# Antibody Fv variants against a bacterial PIN family toxin

The target was a bacterial PIN family protein, the putative toxin component of a toxin-antitoxin system.

Target sequence: MRVVFDTGTVVSALLFTHGQLAWLRTHWASGDCTPLLSAATAAELTRVLAYPKFKLSADEQHELLGDYLPFAEIVARPRRCPVICRDPADQPFLDLAHSSGATVLVSGDADLSSLAGQTAFDIESPAAYRQRVLGR

Starting Fv: VH: EVQLVQSGAEVKKPGASVKVSCKASGYTFTDYTVHWVRQAPGQGLEWIGYIYPSDGFTTYRRKFQGRVTMTADTSTSTVYMELSSLRSEDTAVYYCARVVQVNVRVYIDYWGQGTLVTVSS VL: DVQVTQSPSSLSASVGDRVTITCRSSQSRKGILASKLLSWYLHKPGKAPQLLIYEASKRASGVPDRFSGSGSGTDFTLTISSLQPEDFATYYCQQYGYGLSTFGQGTKVEIK

The two are predicted to dock like this:
């Protein structure tokens, strides 16, 4: 299953080992899904992990990235998705899902979730994705 | 002051179920996971699993999968652990524990007083 | 599941002795984040366990400075520099992983 996860979902899974998204780490590592990245979404992930509020050293940030990046498939230069998100910061996730042939885009962002049904790929909240995959 | 107050001791027969309660006070109940740990006589601490009270998400050690159910009632700030198909080796003191998680940093900071569950024929 | 092995499983010591307990994971979380996920507890019969060390080396509030923790990766150590009468107890390490946790089997420290 080919999946695009938004940055907030990935960060939550990486930082909170006993949170509601921690199961995603095993999900990625087992090969049950292939997470997708572009240069733009990888850059955002790296930038967000560096936020001072997380109190992570550069080495700690690199270690956390190592729990995700090796399992991801990199998509070079995604083409623009014909469906446009109101928030331009979120457009790279649509473009990535469109260009990669992703099955689903997983996001808790209202601007992205409001586009469900308008794209060739599904858009699900992290909770809905968890419920569908784990039965919870 | 943070407190975790557990229900009283239980005596059960093999094959029965037990439900232990853990009432939390002194903190925002939905902000922390609650873990369950037991100690059988002469044995070490054994982690059972946890619940995230905000949405009821649970994770159990494989040994207990299918026999344990954890639930949370946010209106009473109470966590429950039910263990079914009891055996004599389930005789133990059962603890609930609050886990602090600040990003990747995780540890138990408060424990309940423990609940003795005795399984005897 | 990750196994966590403590060594020794028991020891006899006198007041004033230096005591060292080790904790080793069978399958480690690699790198520097492993220390953020390791803690040490003291447990006496009839009482709830007590946090001693978190993040491998940080003492919990009220814990005397004779307790120290160290290590990273797969190997961690708890040291009691001068054993006191109240320190005779069972000590446990605990390692967190991907939504799971494992206690070591414990080290019982007894009066010689």
């Amino acid at each position: 299953m080919r999946v695009v996860f938004d940055t907030g979902t990935v960060v939550s899974a990486l930082l909170f080992t006993h949170g509601q998204l921690a199961w995603l780490r095993t999900h990625w590592a087992s090969g049950d899904c292939t997470p997708l990245l572009s240069a733009a979404t990888a850059a955002e992930l790296t930038r967000v992990l560096a936020y001072p509020k997380f109190k992570l050293s550069a080495d700690e940030q690199h270690e956390l990235l190592g729990d995700y990046l090796p399992f991801a498939e990199i998509v070079a230069r995604p083409r623009r998705c014909p469906v446009i998100c109101r928030d331009p910061a979120d457009q790279p996730f649509l473009d990535l899902a469109h260009s990669s042939g992703a099955t689903v885009l997983v996001s808790g962002d209202a601007d992205l979730s409001s586009l469900a049904g308008q794209t060739a790929f599904d858009i699900e909240s992290p909770a809905a994705y968890r419920q569908r995959v784990l039965g919870r | 002051e943070v407190q975790l107050v557990q229900s009283g001791a239980e005596v059960k027969k093999p094959g029965a179920s037990v439900k232990v309660s853990c009432k939390a006070s002194g903190y925002t109940f939905t902000d922390y996971t609650v873990h369950w740990v037991r100690q059988a006589p002469g044995q070490g601490l054994e982690w059972i699993g946890y619940i995230y009270p905000s949405d009821g998400f649970t994770t159990y050690r494989r040994k207990f999968q299918g026999r344990v159910t954890m639930t949370a009632d946010t209106s009473t700030s109470t966590v429950y652990m039910e263990l079914s198909s009891l055996r004599s080796e389930d005789t133990a003191v059962y603890y609930c524990a609050r886990v602090v998680q600040v990003n990747v940093r995780v540890y138990i900071d408060y424990w309940g007083q423990g609940t003795l569950v005795t399984v005897s024929s | 599941d990750v196994q966590v092995t403590q060594s020794p499983s028991s020891l006899s010591a006198s007041v004033g002795d230096r005591v060292t307990i080790t904790c080793r994971s069978s399958q480690s979380r690699k790198g520097i984040l492993a220390s953020k996920l390791l803690s040490w507890y003291l447990h006496k019969p009839g009482k709830a366990p007590q946090l001693l060390i978190y993040e491998a080396s940080k003492r919990a509030s009220g814990v005397p400075d004779r307790f120290s923790g160290s290590g990273s990766g797969t190997d961690f150590t708890l040291t009691i520099s001068s054993l006191q009468p109240e320190d005779f107890a069972t000590y446990y390490c605990q390692q967190y992983g991907y939504g799971l946790s494992t206690f070591g089997q414990g080290t019982k420290v007894e009066i010689k």

All structures and binding effects came from computation, and none was measured. The prefixes H: and L: mark the antibody's heavy and light chains, each numbered sequentially, and unprefixed residues belong to the target.

The starting design sat around the target's F16–Q20 loop. H:H35, H:Y50, H:Q101 and L:Y96 surrounded H18, while the CDR-H3 residues H:N103, H:V104 and H:R105 reached F54, L15 and K55, respectively. In CDR-H2, H:D55 formed a salt bridge with R130, and H:F57 lay against Q20, W23, R130 and R136. CDR-L1 covered an acidic helix bearing D59, E60, E63 and D67.

Each round modified the parent sequence, meaning the best design so far, and was compared with it.

## 1. H:Q101E

H:Q101E, in CDR-H3, was predicted to improve binding. The glutamine had rested against F16, T17 and H18 and hydrogen-bonded to the H18 backbone. Glutamate kept these contacts and added hydrogen bonds to the backbone and side chain of T17. A carboxylate of nearly the same shape as the amide probably made better use of this loop's hydrogen-bond donors. The substitution entered the parent sequence.

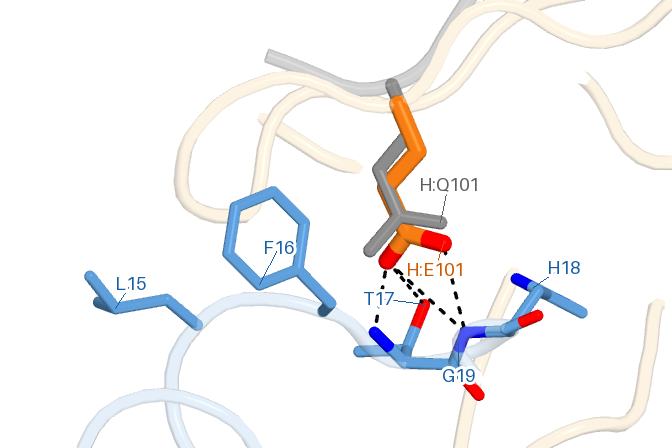
H:Q101E beside target residues L15 to G19, with the old side chain gray, the new one orange and the target residues blue. Only one of the repeated predictions is pictured each time, with dashes for its possible hydrogen bonds; some don't hold up in repeat predictions, and the text doesn't count them.

## 2. L:Y98I

The CDR-L3 substitution L:Y98I was predicted to improve binding and was carried forward. Tyrosine had leaned on R25, whereas isoleucine touched T17 as well, although H:T33 lost its packing against H18. The compact, branched side chain may have fitted the space between T17 and R25 better than the ring.

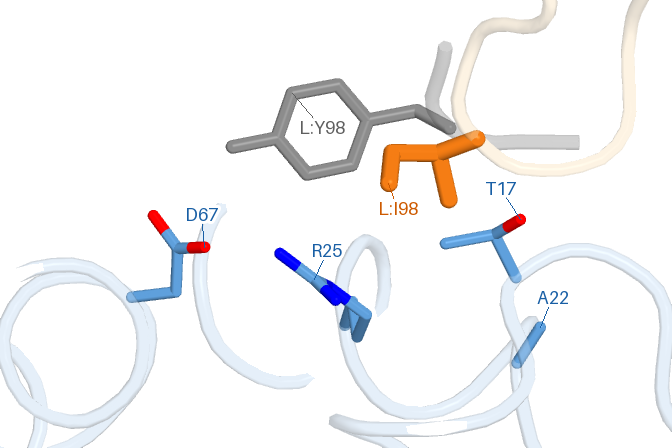
L:Y98I with target residues T17, A22, R25 and D67.

## 3. L:I98D

At the same position, L:I98D was predicted to impair binding severely, and the parent sequence stood. Aspartate gave up the packing against T17 and R25 and only grazed T26. Elsewhere, L:I32 lost contact with E60, and L:E55 came close to that like-charged residue. No salt bridge to R25 appeared, suggesting that nonpolar surface mattered more here than a complementary charge.

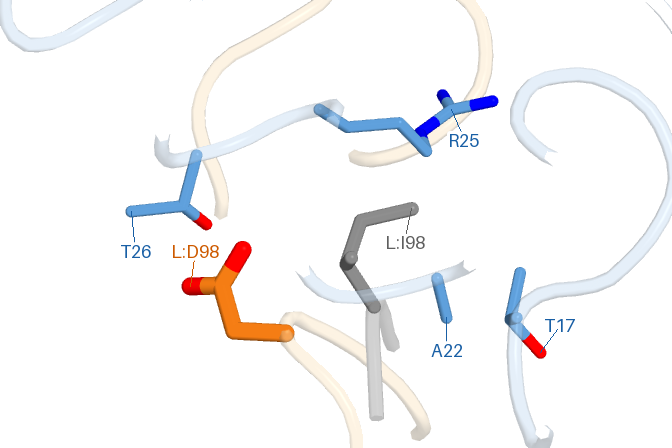
L:I98D with target residues T17, A22, R25 and T26.

## 4. H:N103L

H:N103L, in CDR-H3, was predicted to impair binding and was dropped. Leucine lay against F54 just as asparagine had. However, H:V104 lost contact with L64, and the hydrogen bonds from H:R105 to the F54 backbone and from the L:L100 backbone to H18 disappeared. The cost seemed to lie in these surrounding changes.

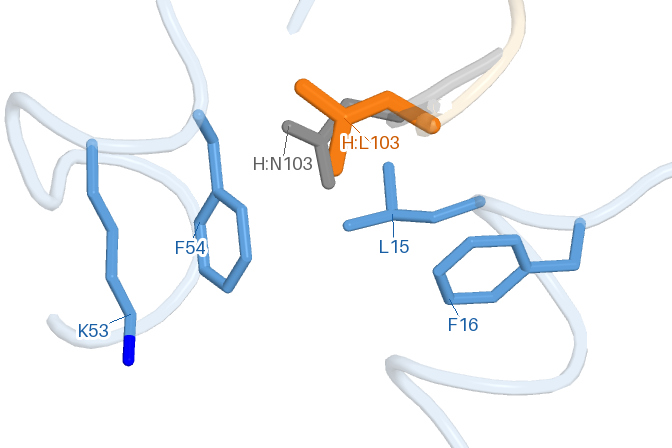
H:N103L near target residues L15, F16, K53 and F54.

## 5. H:T33D and L:R29G

Together, H:T33D in CDR-H1 and L:R29G in CDR-L1 were predicted to impair binding greatly, so neither was kept. H:T33 had only brushed H18, while L:R29 had formed a salt bridge with D67 despite lying near the positive R25. The variant could not be placed reliably on the target, leaving its contacts unknown. Loss of the salt bridge was a plausible cause, but the effects of the substitutions could not be separated.

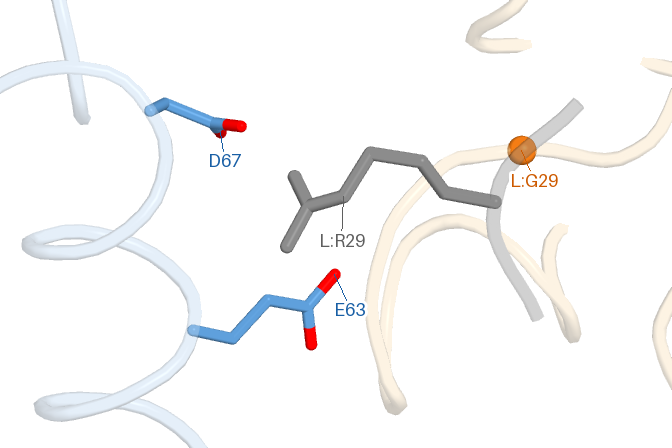
L:R29G with target residues E63 and D67.

## 6. L:G31Y

L:G31Y, in CDR-L1, was predicted to leave binding essentially unchanged. Like glycine, tyrosine made only marginal contact with E63, so the ring apparently found little to engage. Shifts elsewhere, including a hydrogen bond from H:Y50 to the G19 backbone, brought no net benefit. The parent sequence retained glycine.

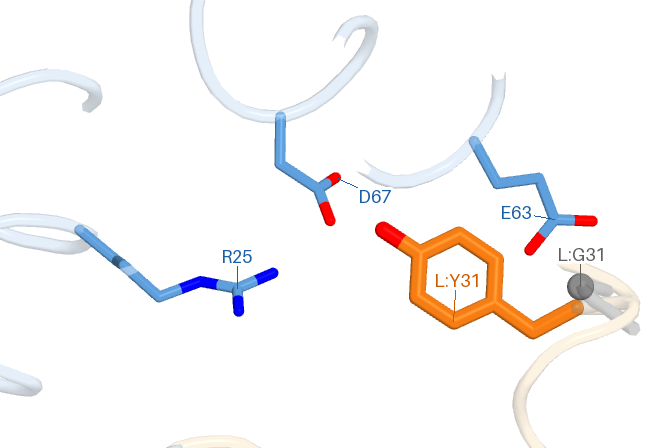
L:G31Y near target residues R25, E63 and D67.

## 7. H:T33L

The CDR-H1 substitution H:T33L was predicted to impair binding and was set aside. Leucine packed against H18, which threonine had scarcely reached, and H:Y50 and L:G97 gained hydrogen bonds to that residue. Meanwhile, H:H35 lost its own contact with H18. The larger side chain may have disturbed an already well-filled site.

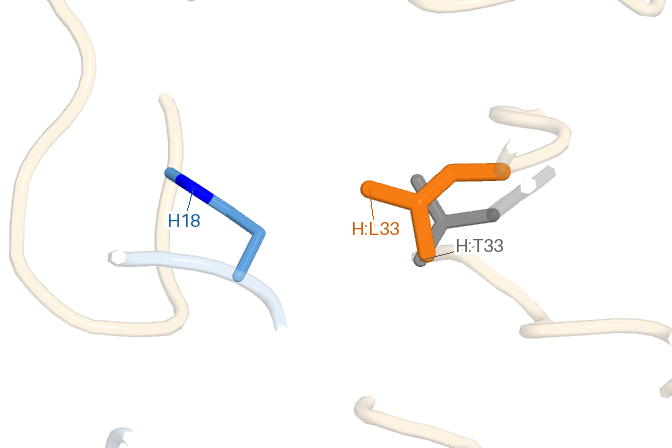
H:T33L beside target residue H18.

## 8. H:E101Q and L:G97R

Combining H:E101Q with L:G97R in CDR-L3 was predicted to impair binding, leaving the parent sequence unchanged. The return to glutamine removed that position's packing and hydrogen bonds with T17. L:R97 made a backbone hydrogen bond to H18, where glycine had only skimmed T17 and H18. Round 1 pointed to the loss of glutamate as a likely contributor, while the arginine's own effect remained unresolved.

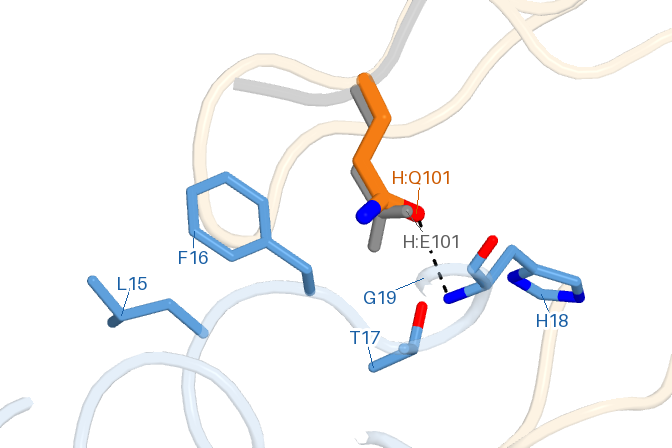
H:E101Q beside target residues L15 to G19.

## 9. L:L37R and L:L100S

L:L37R in CDR-L1 and L:L100S in CDR-L3 were jointly predicted to improve binding, and both joined the parent sequence. L:L37 had made slight contact with T17, and the arginine sat near R25, a normally unfavorable pairing. L:S100 kept the backbone hydrogen bond to H18 that leucine had made. Elsewhere, H:Y50 gained a hydrogen bond to the G19 backbone and H:R105 settled against K55, but both changes had also appeared in round 6 without benefit. The contacts therefore did not explain the gain, and neither substitution could be credited alone.

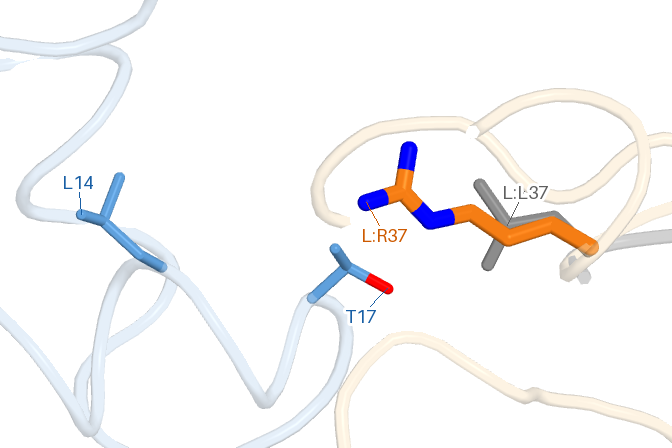
L:L37R with target residues L14 and T17.

## 10. H:Y50E and L:G31Y

Pairing H:Y50E in CDR-H2 with L:G31Y was predicted to impair binding, and the pair was discarded. Glutamate still touched H18 and now hydrogen-bonded to it, but the tyrosine's bond to the G19 backbone was gone, and H:E101 no longer packed against H18. L:Y31 again hardly reached E63. Because L:G31Y had been neutral on an earlier parent, H:Y50E was the likelier cause, perhaps by replacing an aromatic wall around H18 with another acid.

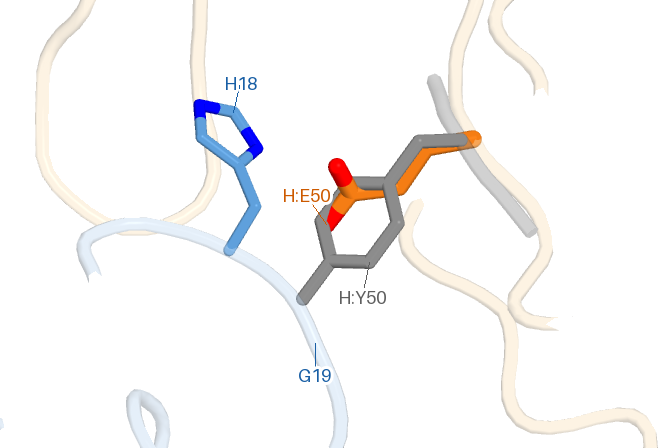
H:Y50E beside target residues H18 and G19.

## 11. H:D55W

In CDR-H2, H:D55W was predicted to impair binding sharply and was not retained. Tryptophan traded the salt bridge with R130 for packing and a hydrogen bond with Q20. H:F57 also lost contact with W23, and H:Y50 lost its bond to G19. The lost charge pair and the added bulk probably outweighed the new contacts.

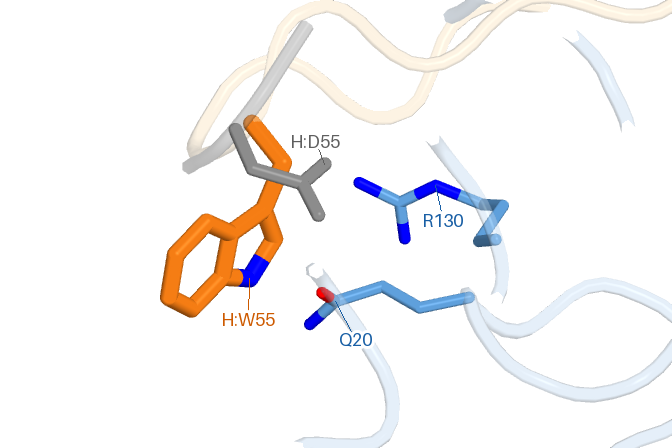
H:D55W with target residues Q20 and R130.

## 12. H:S54N and L:L33F

H:S54N in CDR-H2 and L:L33F in CDR-L1 were together predicted to impair binding, so the parent sequence stood. Serine had grazed Q20, and asparagine found no stable partner. Phenylalanine preserved leucine's packing against E60, E63 and L64, but its backbone and that of L:I32 no longer hydrogen-bonded to E63. The ring may have shifted the loop on the helix, although H:S54N could also have contributed.

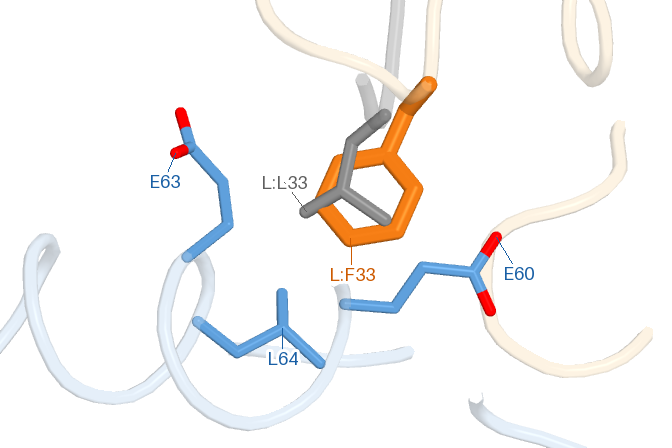
L:L33F with target residues E60, E63 and L64.

## 13. H:E101I

H:E101I was predicted to impair binding severely, and glutamate stayed. Isoleucine still touched F16 and H18 but lost the contact with T17 and the glutamate's hydrogen bonds. H:R105 also lost its bond to the F54 backbone and its packing against K55. With rounds 1 and 8, this suggested that hydrogen-bond acceptors were central to this CDR-H3 position.

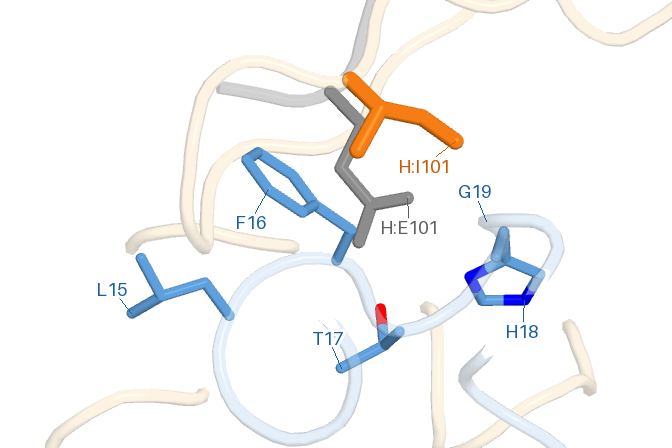
H:E101I beside target residues L15 to G19.

## 14. H:N103W

H:N103W was predicted to make little difference to binding and was not adopted. Tryptophan extended the asparagine's contact with F54 to L15 and F16, while H:R105 stopped packing against K55. These changes may have cancelled out. Since the larger ring was tolerated, size alone could not explain the leucine result in round 4.

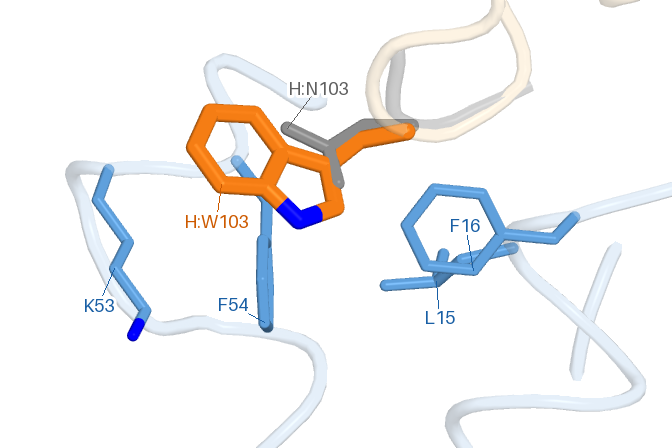
H:N103W near target residues L15, F16, K53 and F54.

## The final design

The best design came from round 9 and carried H:Q101E, L:L37R, L:Y98I and L:L100S. It was predicted to bind far better than the starting design, and its interface was modelled with confidence.

Final Fv: VH: EVQLVQSGAEVKKPGASVKVSCKASGYTFTDYTVHWVRQAPGQGLEWIGYIYPSDGFTTYRRKFQGRVTMTADTSTSTVYMELSSLRSEDTAVYYCARVVEVNVRVYIDYWGQGTLVTVSS VL: DVQVTQSPSSLSASVGDRVTITCRSSQSRKGILASKRLSWYLHKPGKAPQLLIYEASKRASGVPDRFSGSGSGTDFTLTISSLQPEDFATYYCQQYGIGSSTFGQGTKVEIK

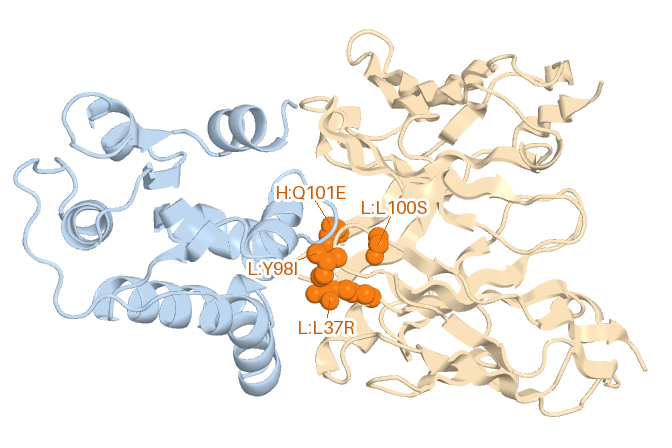
The whole final complex, with the target pale blue, the binder pale orange and the side chains that differ from the start as orange spheres.

## What this target wants from a binder

The predictions favored a close polar grip on the F16–Q20 loop. At H:101, glutamate, which hydrogen-bonded to T17 and H18, outranked glutamine and far outranked isoleucine. Around H18, the favored arrangement had tyrosine at H:50 and the modestly sized threonine at H:33. At L:98, nonpolar isoleucine spanning T17 and R25 did best. L:R37 and L:S100 were favored as a pair, for unclear reasons.

On the flanks, the predictions favored aspartate at H:55 opposite R130. Along the acidic helix, the best design kept the positive L:R29 and L:K36 and the aliphatic L:L33, though none was tested alone. H:F57 and H:V104 supplied hydrophobic packing but were never varied.

The predictions argued against an acid at L:98 and probably at H:50, a bulky aromatic at H:55, and leucine at H:33 or H:103. Aromatic rings at L:31 and H:103 were tolerated without gain, and new contacts often failed to make up for disturbing existing ones.